# Designing a minibinder against a thioesterase domain

A phenylalanine ends one strand of the binding site on this target, a thioesterase domain-containing protein from flowering plants (Mesangiospermae). The starting design, a 73-residue minibinder, pairs its sixth strand with that strand and gathers nonpolar side chains around the ring.

Target: MGISADAIARNGEALALSEMSLKFLGPLRSGDRFVVKVRISGSSAARIFFEHAVFKLPNQEPILEAKAIAICLDKNYRPVRIPPELRSKVVQYLRNEGLM

Starting design: MELTKIATFEYPDDEDGRVVFEVWLDEDDNSLYLVIYADEDAPNVFAIEMAGVPATVEVEREDNSVTIRFKYN

Computed backbone of the complex, before any changes:
Amino acid sequence: MGISADAIARNGEALALSEMSLKFLGPLRSGDRFVVKVRISGSSAARIFFEHAVFKLPNQEPILEAKAIAICLDKNYRPVRIPPELRSKVVQYLRNEGLM
Amino acid sequence: MELTKIATFEYPDDEDGRVVFEVWLDEDDNSLYLVIYADEDAPNVFAIEMAGVPATVEVEREDNSVTIRFKYN
């Protein structure tokens, strides 16, 4: 299976998808080889930004681009700030990737 | 499971015909499915699993893109 269900919306019990944007950049055909790259690209006090990309092999032609915004919800399904523990993990990830 | 097709994109291909991209929404849990049809009818399906939290879903389409927004309380 190519890209599976764990790419965007499920990062634990509190996360929800706020926005998903897909751009279609080129064709994929039966038998093509491709790679999927996924990363957290940024964060604010209340949002986590994800980027996904699909590239055809061997020349890495871009096929699809996806951007997502995740938020945290409280028990009443209202947006809240990212909990401190999750925020710390996201910030550490971004520093390790050189994005902060 | 209640699937609704929310976007279709067609990419002409001179060699093997057309490539069709479809985006489907599962109305029960708000999961998204990206389906890619090659000219040989051998679809690839990519699923983006959602939390299943109730939301109002808004869809915006442009020439070669689609944006899906989920609005909560």

All structures and effects on binding are computed, and however plausible, none has been measured. Every mutation is in the binder, and each variant is compared with the reference, the best design so far.

## 1. Position 50

This variant has tyrosine in place of Met50, a loop residue resting on target Leu17. Predicted affinity is lower. The ring still touches Leu17 but finds no new partner, and may fit less easily than flexible methionine.

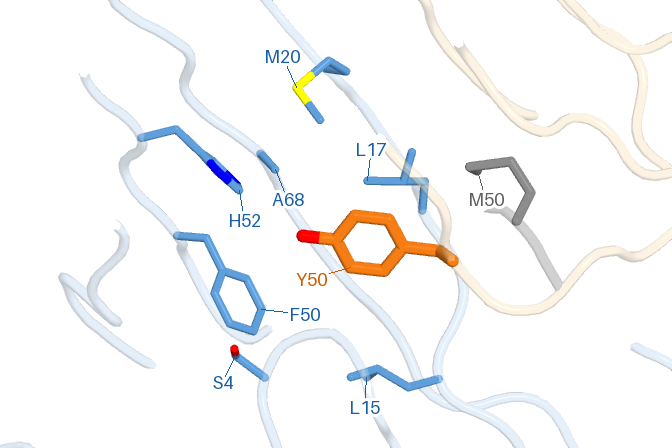
Tyrosine in place of Met50 near target Leu17 and Met20, with the old side chain gray, the new orange and the target blue. These views use one predicted model apiece and draw its polar contacts as dashes; the description keeps to bonds found in a majority of the models.

## 2. Positions 19 and 48

Serine goes in place of Val19, which touches target Pro27, and leucine in place of Ile48, which touches target Ile8 and Met20. Predicted affinity is higher, and this becomes the reference. Ser19 keeps its contact and hydrogen-bonds to the backbone of target Leu28, while Leu48 only grazes target Met20 and Leu22. The new bond is a plausible cause, though neither mutation is tested alone.

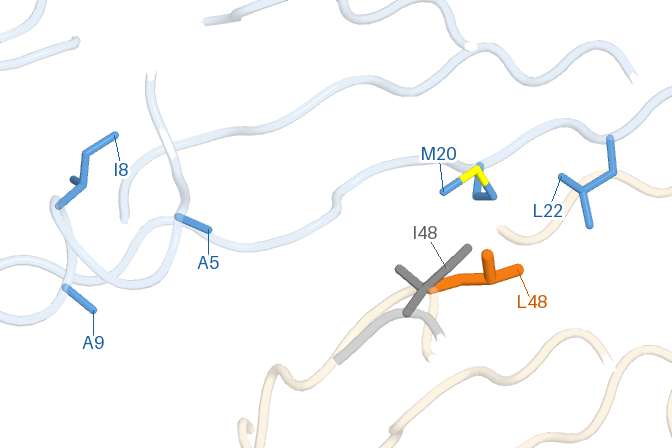
Leucine in place of Ile48, with target Ile8, Met20 and Leu22.

## 3. Positions 21 and 34

Tyrosine stands in place of both Phe21 and Leu34. Both original residues contact target Phe24, and Phe21 also reaches target Ile63. Predicted affinity is far lower. Tyr21 bonds to the backbone of target Gly26 but loses Ile63, while Tyr34 leaves Phe24 and bonds to target His52. These hydrogen bonds may not repay the cost of burying hydroxyls among nonpolar residues.

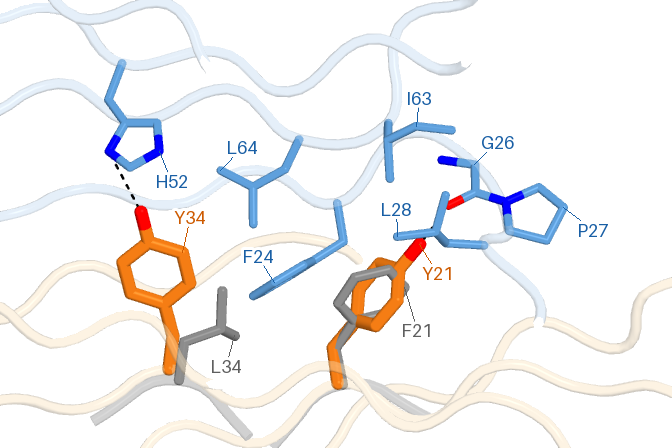
Tyrosines in place of Phe21 and Leu34, with target Phe24, Gly26, His52 and Ile63.

## 4. Positions 11 and 66

Isoleucine goes in place of Tyr11, which lies on target Gly26 and Pro27 and bonds to the backbone of Phe24 and Gly26. Tryptophan goes in place of Val66, which touches target Leu22 within the strand pairing. Predicted affinity is far lower, with no reliable binding arrangement. Either the lost ring or the added bulk could be responsible.

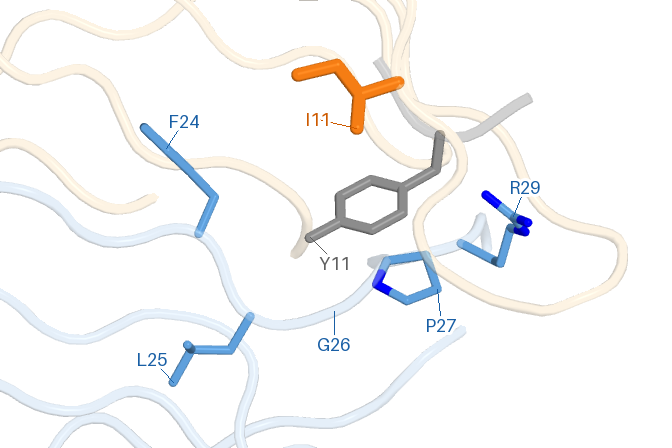
Isoleucine in place of Tyr11, overlaid on the earlier pose, with target Phe24, Gly26 and Pro27.

## 5. Position 38

Here valine is in place of Ala38, on the third strand beside target Arg29 and Ser30. Predicted affinity is about the same, so the reference stands. Valine additionally reaches target Leu28, but a salt bridge from binder Asp14 to target Arg29 disappears, perhaps offsetting the gain.

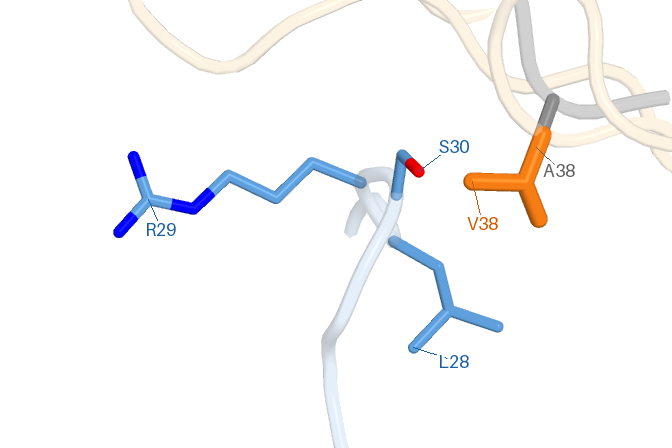
Valine in place of Ala38, with target Leu28, Arg29 and Ser30.

## 6. Position 70

Proline goes in place of Phe70, which contacts target Leu17 and Ser18 and pairs with the Ser18 backbone. The result is a far lower predicted affinity. Only the Leu17 contact survives. Proline lacks an amide hydrogen and probably disrupts the strand pairing, besides removing the aromatic ring.

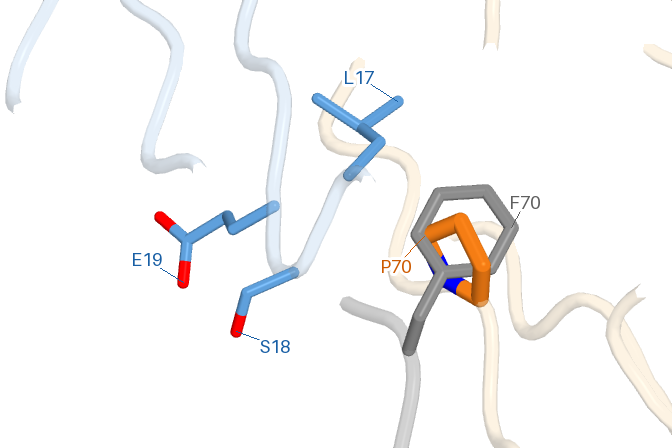
Proline in place of Phe70, with target Leu17 and Ser18.

## 7. Positions 19 and 32

This variant has alanine in place of Ser19, which bonds to target Leu28, and phenylalanine in place of Leu32, which touches target Met20. Predicted affinity is lower. Phe32 extends to target Leu17, but Ala19 cannot make the side-chain hydrogen bond. That suggests the hydroxyl matters, although the larger ring may share the blame.

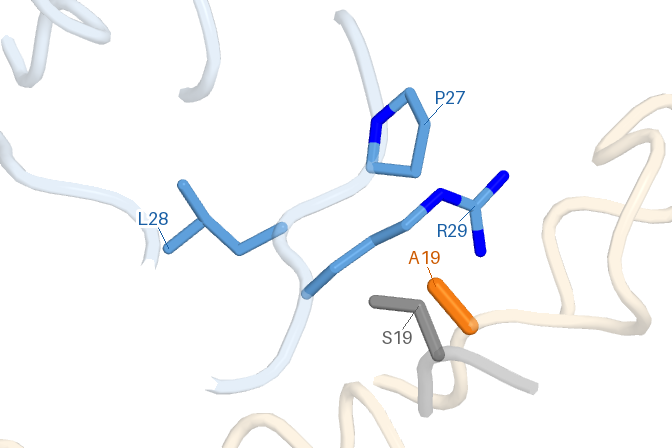
Alanine in place of Ser19, with target Pro27 and Leu28.

## 8. Positions 9 and 66

Valine is in place of Phe9, against target Phe24, and isoleucine in place of Val66, against target Leu22. Predicted affinity barely changes, and neither is kept. Both new residues retain the old contacts, suggesting that position 9 needs no ring and position 66 tolerates an extra carbon.

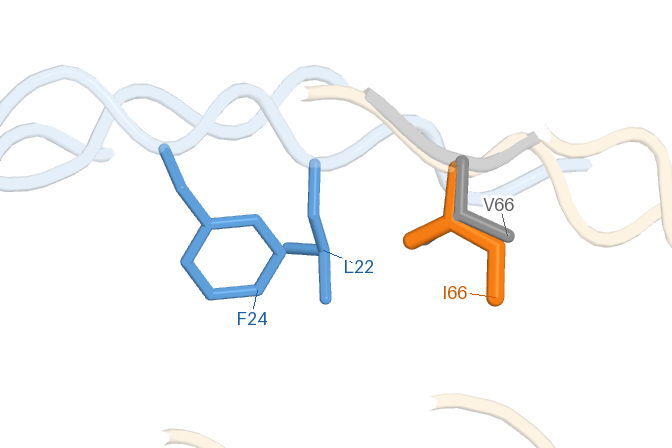
Isoleucine in place of Val66, with target Leu22 and Phe24.

## 9. Positions 36 and 66

Alanine goes in place of Ile36, which rests on target Leu28, and phenylalanine in place of Val66, beside target Leu22. Predicted affinity is far lower. Ala36 scarcely reaches Leu28, while Phe66 keeps its backbone bond but packs against target Phe24 instead of Leu22. A gap at one position and crowding at the other could both contribute.

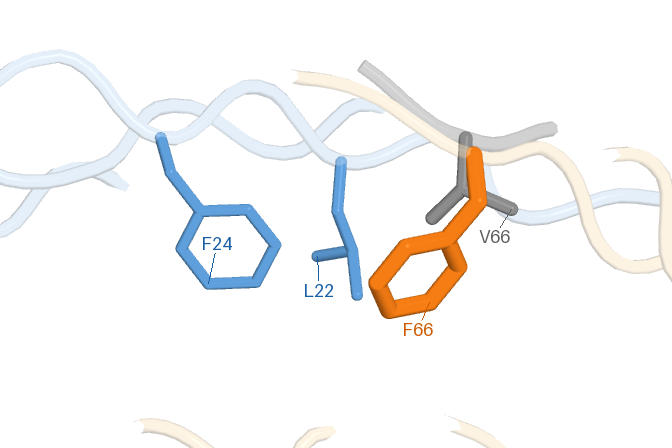
Phenylalanine in place of Val66, with target Leu22 and Phe24.

## 10. Positions 14 and 61

The mutations are glycine in place of Asp14, which forms a salt bridge with target Arg29, and glutamine in place of Arg61, which has no lasting target contact. Predicted affinity is essentially unchanged, and the reference stays. Neither new residue engages the target, but binder Asp13 gains a backbone hydrogen bond with Arg29, so the loop may compensate.

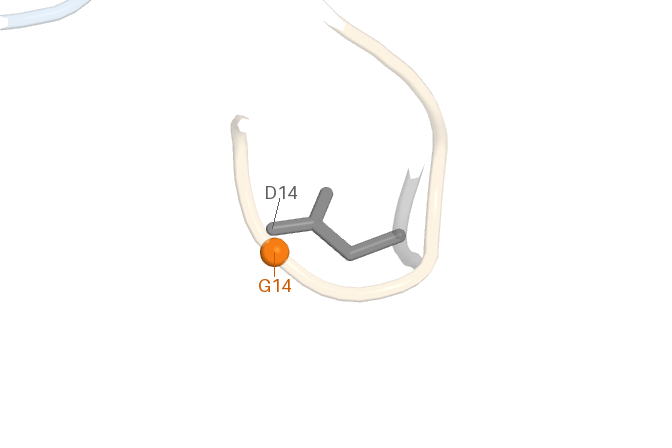
Glycine in place of Asp14, with the old binder overlaid on the new pose.

## 11. Position 21

Threonine is in place of Phe21, the second-strand ring touching target Phe24 and Ile63. This single mutation leaves predicted affinity far lower and the complex without a dependable pose. A short, polar side chain probably cannot fill this hydrophobic space.

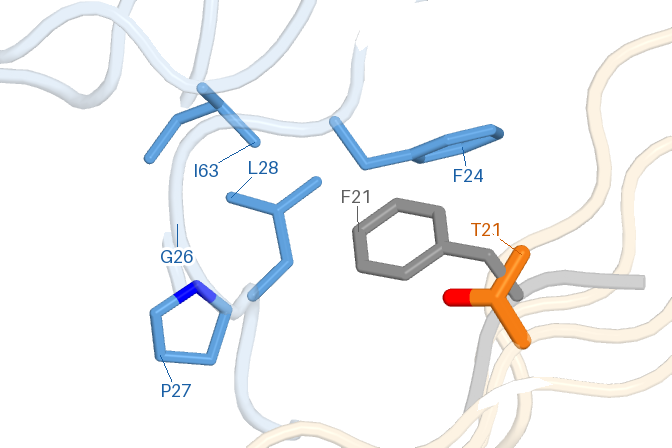
Threonine in place of Phe21, with target Phe24 and Ile63.

## 12. Positions 21 and 72

Alanine goes in place of Phe21, beside target Phe24, and isoleucine in place of Tyr72, which contacts target Ala16, Leu17, Ile71 and Leu73 and bonds to the Leu17 backbone. Predicted affinity is far lower, and no convincing complex emerges. Losing Phe21 might suffice, leaving the importance of Tyr72 unresolved.

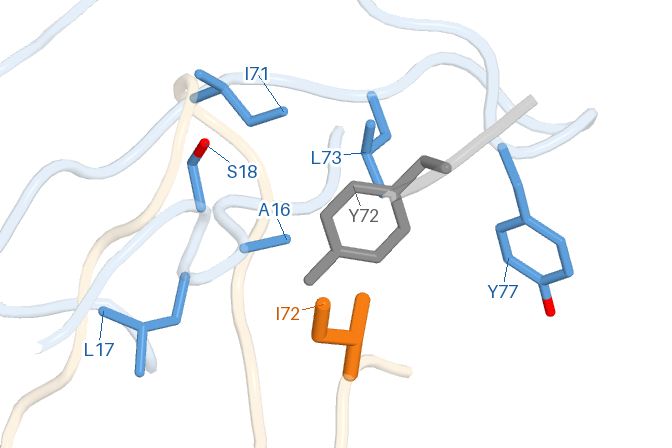
Isoleucine in place of Tyr72, overlaid on the earlier pose, with target Ala16, Leu17, Ile71 and Leu73.

## 13. Positions 23 and 66

This variant has leucine in place of Val23, which brushes target Leu22 and Phe24, and tyrosine in place of Val66, also beside Leu22. Predicted affinity is far lower, with the binder's placement uncertain. Enlarging both residues may overfill the same space. Each aromatic tried at position 66 has fared badly, though always alongside another mutation.

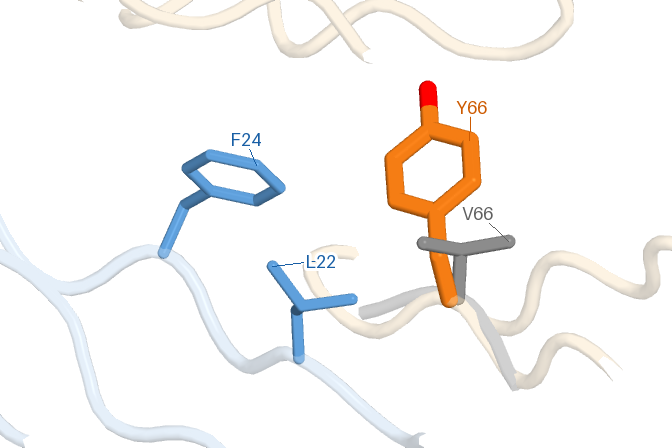
Tyrosine in place of Val66, with target Leu22 and Phe24.

## 14. Position 34

Isoleucine stands in place of Leu34, a third-strand residue touching target Phe24. Predicted affinity is far lower, and no trustworthy pose remains. Because the residues are isomers, shape is the likely cause: branching nearer the backbone may disturb close packing.

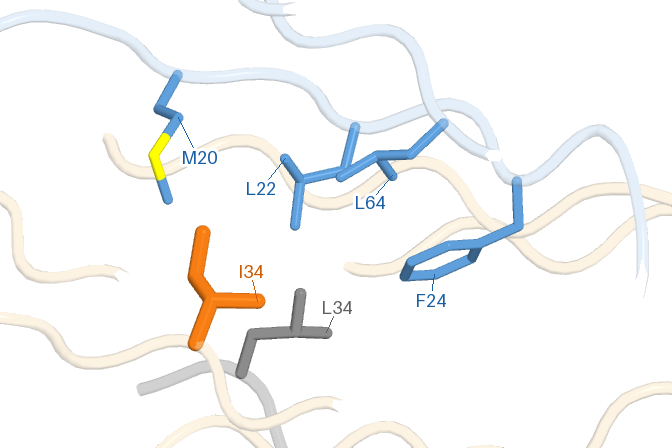
Isoleucine in place of Leu34, with target Leu22, Phe24 and Leu64.

## 15. Position 11

Phenylalanine goes in place of Tyr11, which covers target Gly26 and Pro27 and hydrogen-bonds to the nearby target backbone. Predicted affinity is higher, making this the reference. The hydrogen bonds vanish, but the ring now lies along the target from Phe24 to Pro27, and binder Phe21 and Leu34 reach target Leu64. Broader nonpolar packing apparently outweighs the lost bonds.

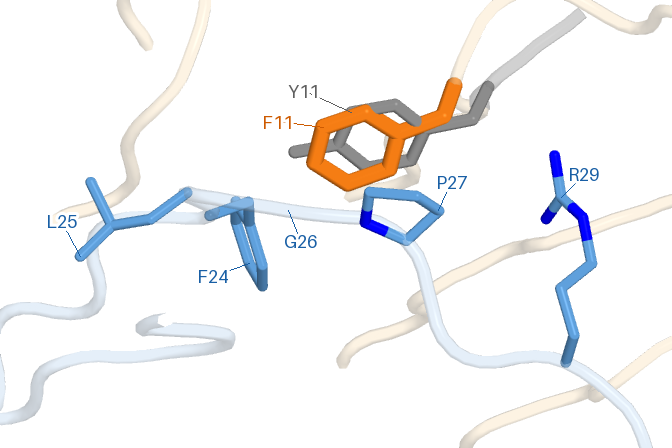
Phenylalanine in place of Tyr11, with target Phe24, Leu25, Gly26 and Pro27.

## 16. Positions 53 and 66

Proline is in place of Val53, a loop residue on target Tyr77, and alanine in place of Val66, now touching target Leu22 and Phe24. The pair gives a higher predicted affinity and becomes the reference. Pro53 adds target Ala16 and Leu73, Ala66 keeps its backbone bond and Phe24 contact, and binder Val23 settles on Leu22. A stiffer loop, reduced crowding or both may explain the gain.

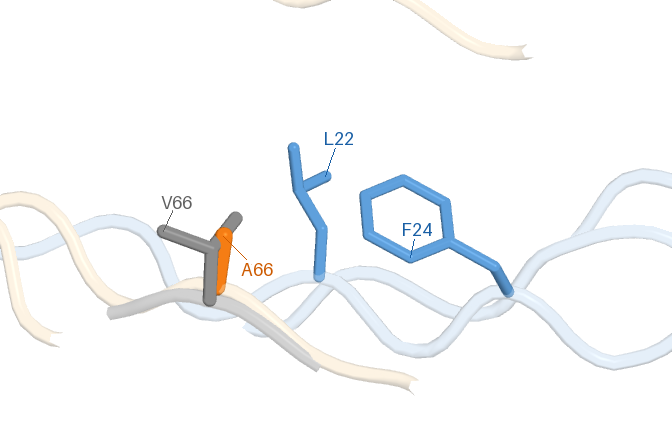
Alanine in place of Val66, with target Leu22 and Phe24.

## 17. Positions 11 and 50

Tyrosine goes in place of Phe11, which spans target Phe24 to Pro27, and lysine in place of Met50, now without a steady target contact. Predicted affinity is lower. Tyr11 regains its hydrogen bonds at the expense of packing, and Lys50 only skims target Leu15. This fits the preference for phenylalanine, though lysine may contribute.

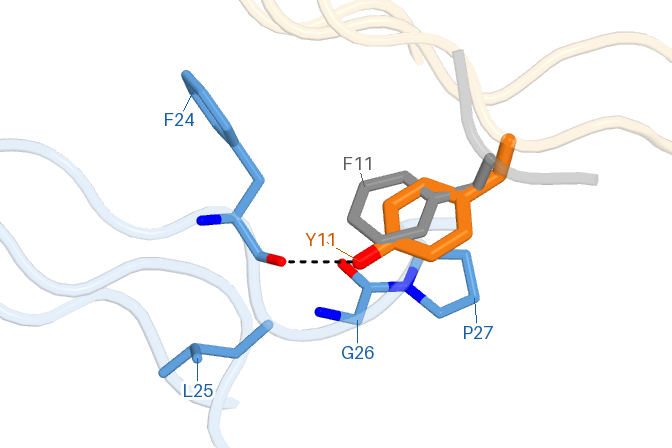
Tyrosine in place of Phe11, with target Phe24 through Pro27.

## 18. Positions 38 and 70

Proline goes in place of Ala38, against target Leu28 and Arg29, and valine in place of Phe70, against target Leu17 and Ser18. Predicted affinity is far lower. Val70 preserves the contacts and backbone bond, whereas Pro38 barely meets the target and binder Asp39 loses its salt bridge to target Arg29. Proline may distort the strand, but losing the ring at 70 could also matter.

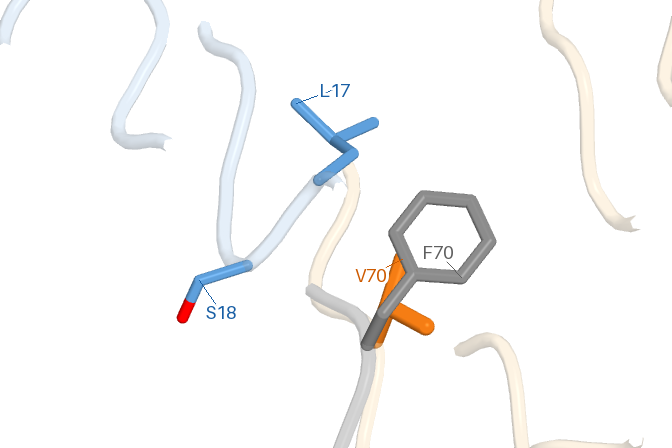
Valine in place of Phe70, with target Leu17 and Ser18.

## 19. Positions 11 and 21

This variant has tyrosine in place of Phe11, on target Phe24 to Pro27, and threonine in place of Phe21, on target Phe24, Ile63 and Leu64. Predicted affinity is far lower. Tyr11 bonds to the target Gly26 backbone and loses Leu25, while Thr21 reaches only Phe24. Thinner hydrophobic packing is the likely cause, consistent with variants 11 and 15.

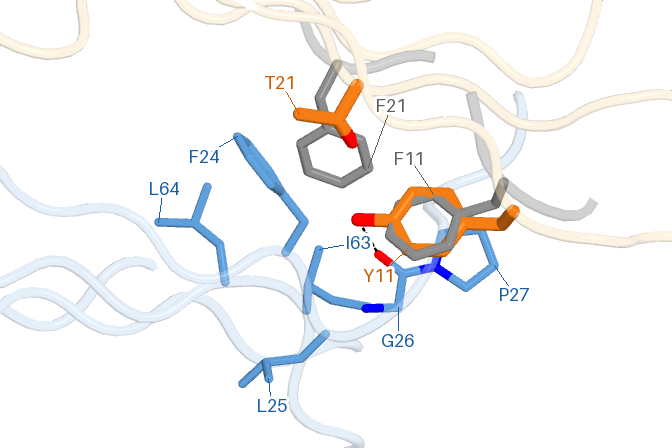
Tyrosine in place of Phe11 and threonine in place of Phe21, with target Phe24, Gly26, Ile63 and Leu64.

## The resulting design and what the target favors

Variant 16 is the best overall, carrying Phe11, Ser19, Leu48, Pro53 and Ala66. Its interface is confidently modelled, and its predicted affinity is far higher than the starting design's.

Final design: MELTKIATFEFPDDEDGRSVFEVWLDEDDNSLYLVIYADEDAPNVFALEMAGPPATVEVEREDNSATIRFKYN

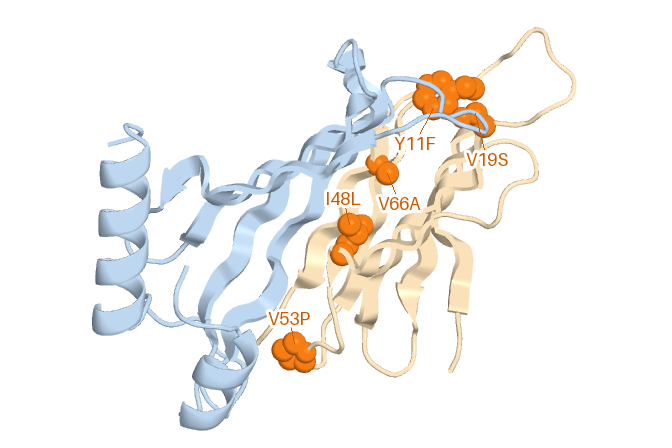
The final complex, with the target pale blue, the binder pale orange and side chains that differ from the start as orange spheres.

The predictions favor a binder whose residues 64 to 70 pair with the target backbone from Phe24 to Ser18, backed by closely fitted hydrophobic side chains. The clearest preferences, each supported by a single mutation, are phenylalanine at binder positions 11 and 21, around target Phe24, and leucine at 34. Paired mutations suggest serine at 19 to bond with target Leu28, isoleucine at 36, proline at 53 and a small aliphatic residue at 66. Binder Phe70 and Tyr72 cover the region around target Leu17, although their rings' contributions are not isolated.

Binder positions 9, 14 and 61 appear more forgiving. The predictions argue against proline at 70 and probably 38, aromatics at 66, tyrosine at 50, isoleucine at 34, and trading nonpolar packing near target Phe24 for hydroxyl groups, even when they form hydrogen bonds.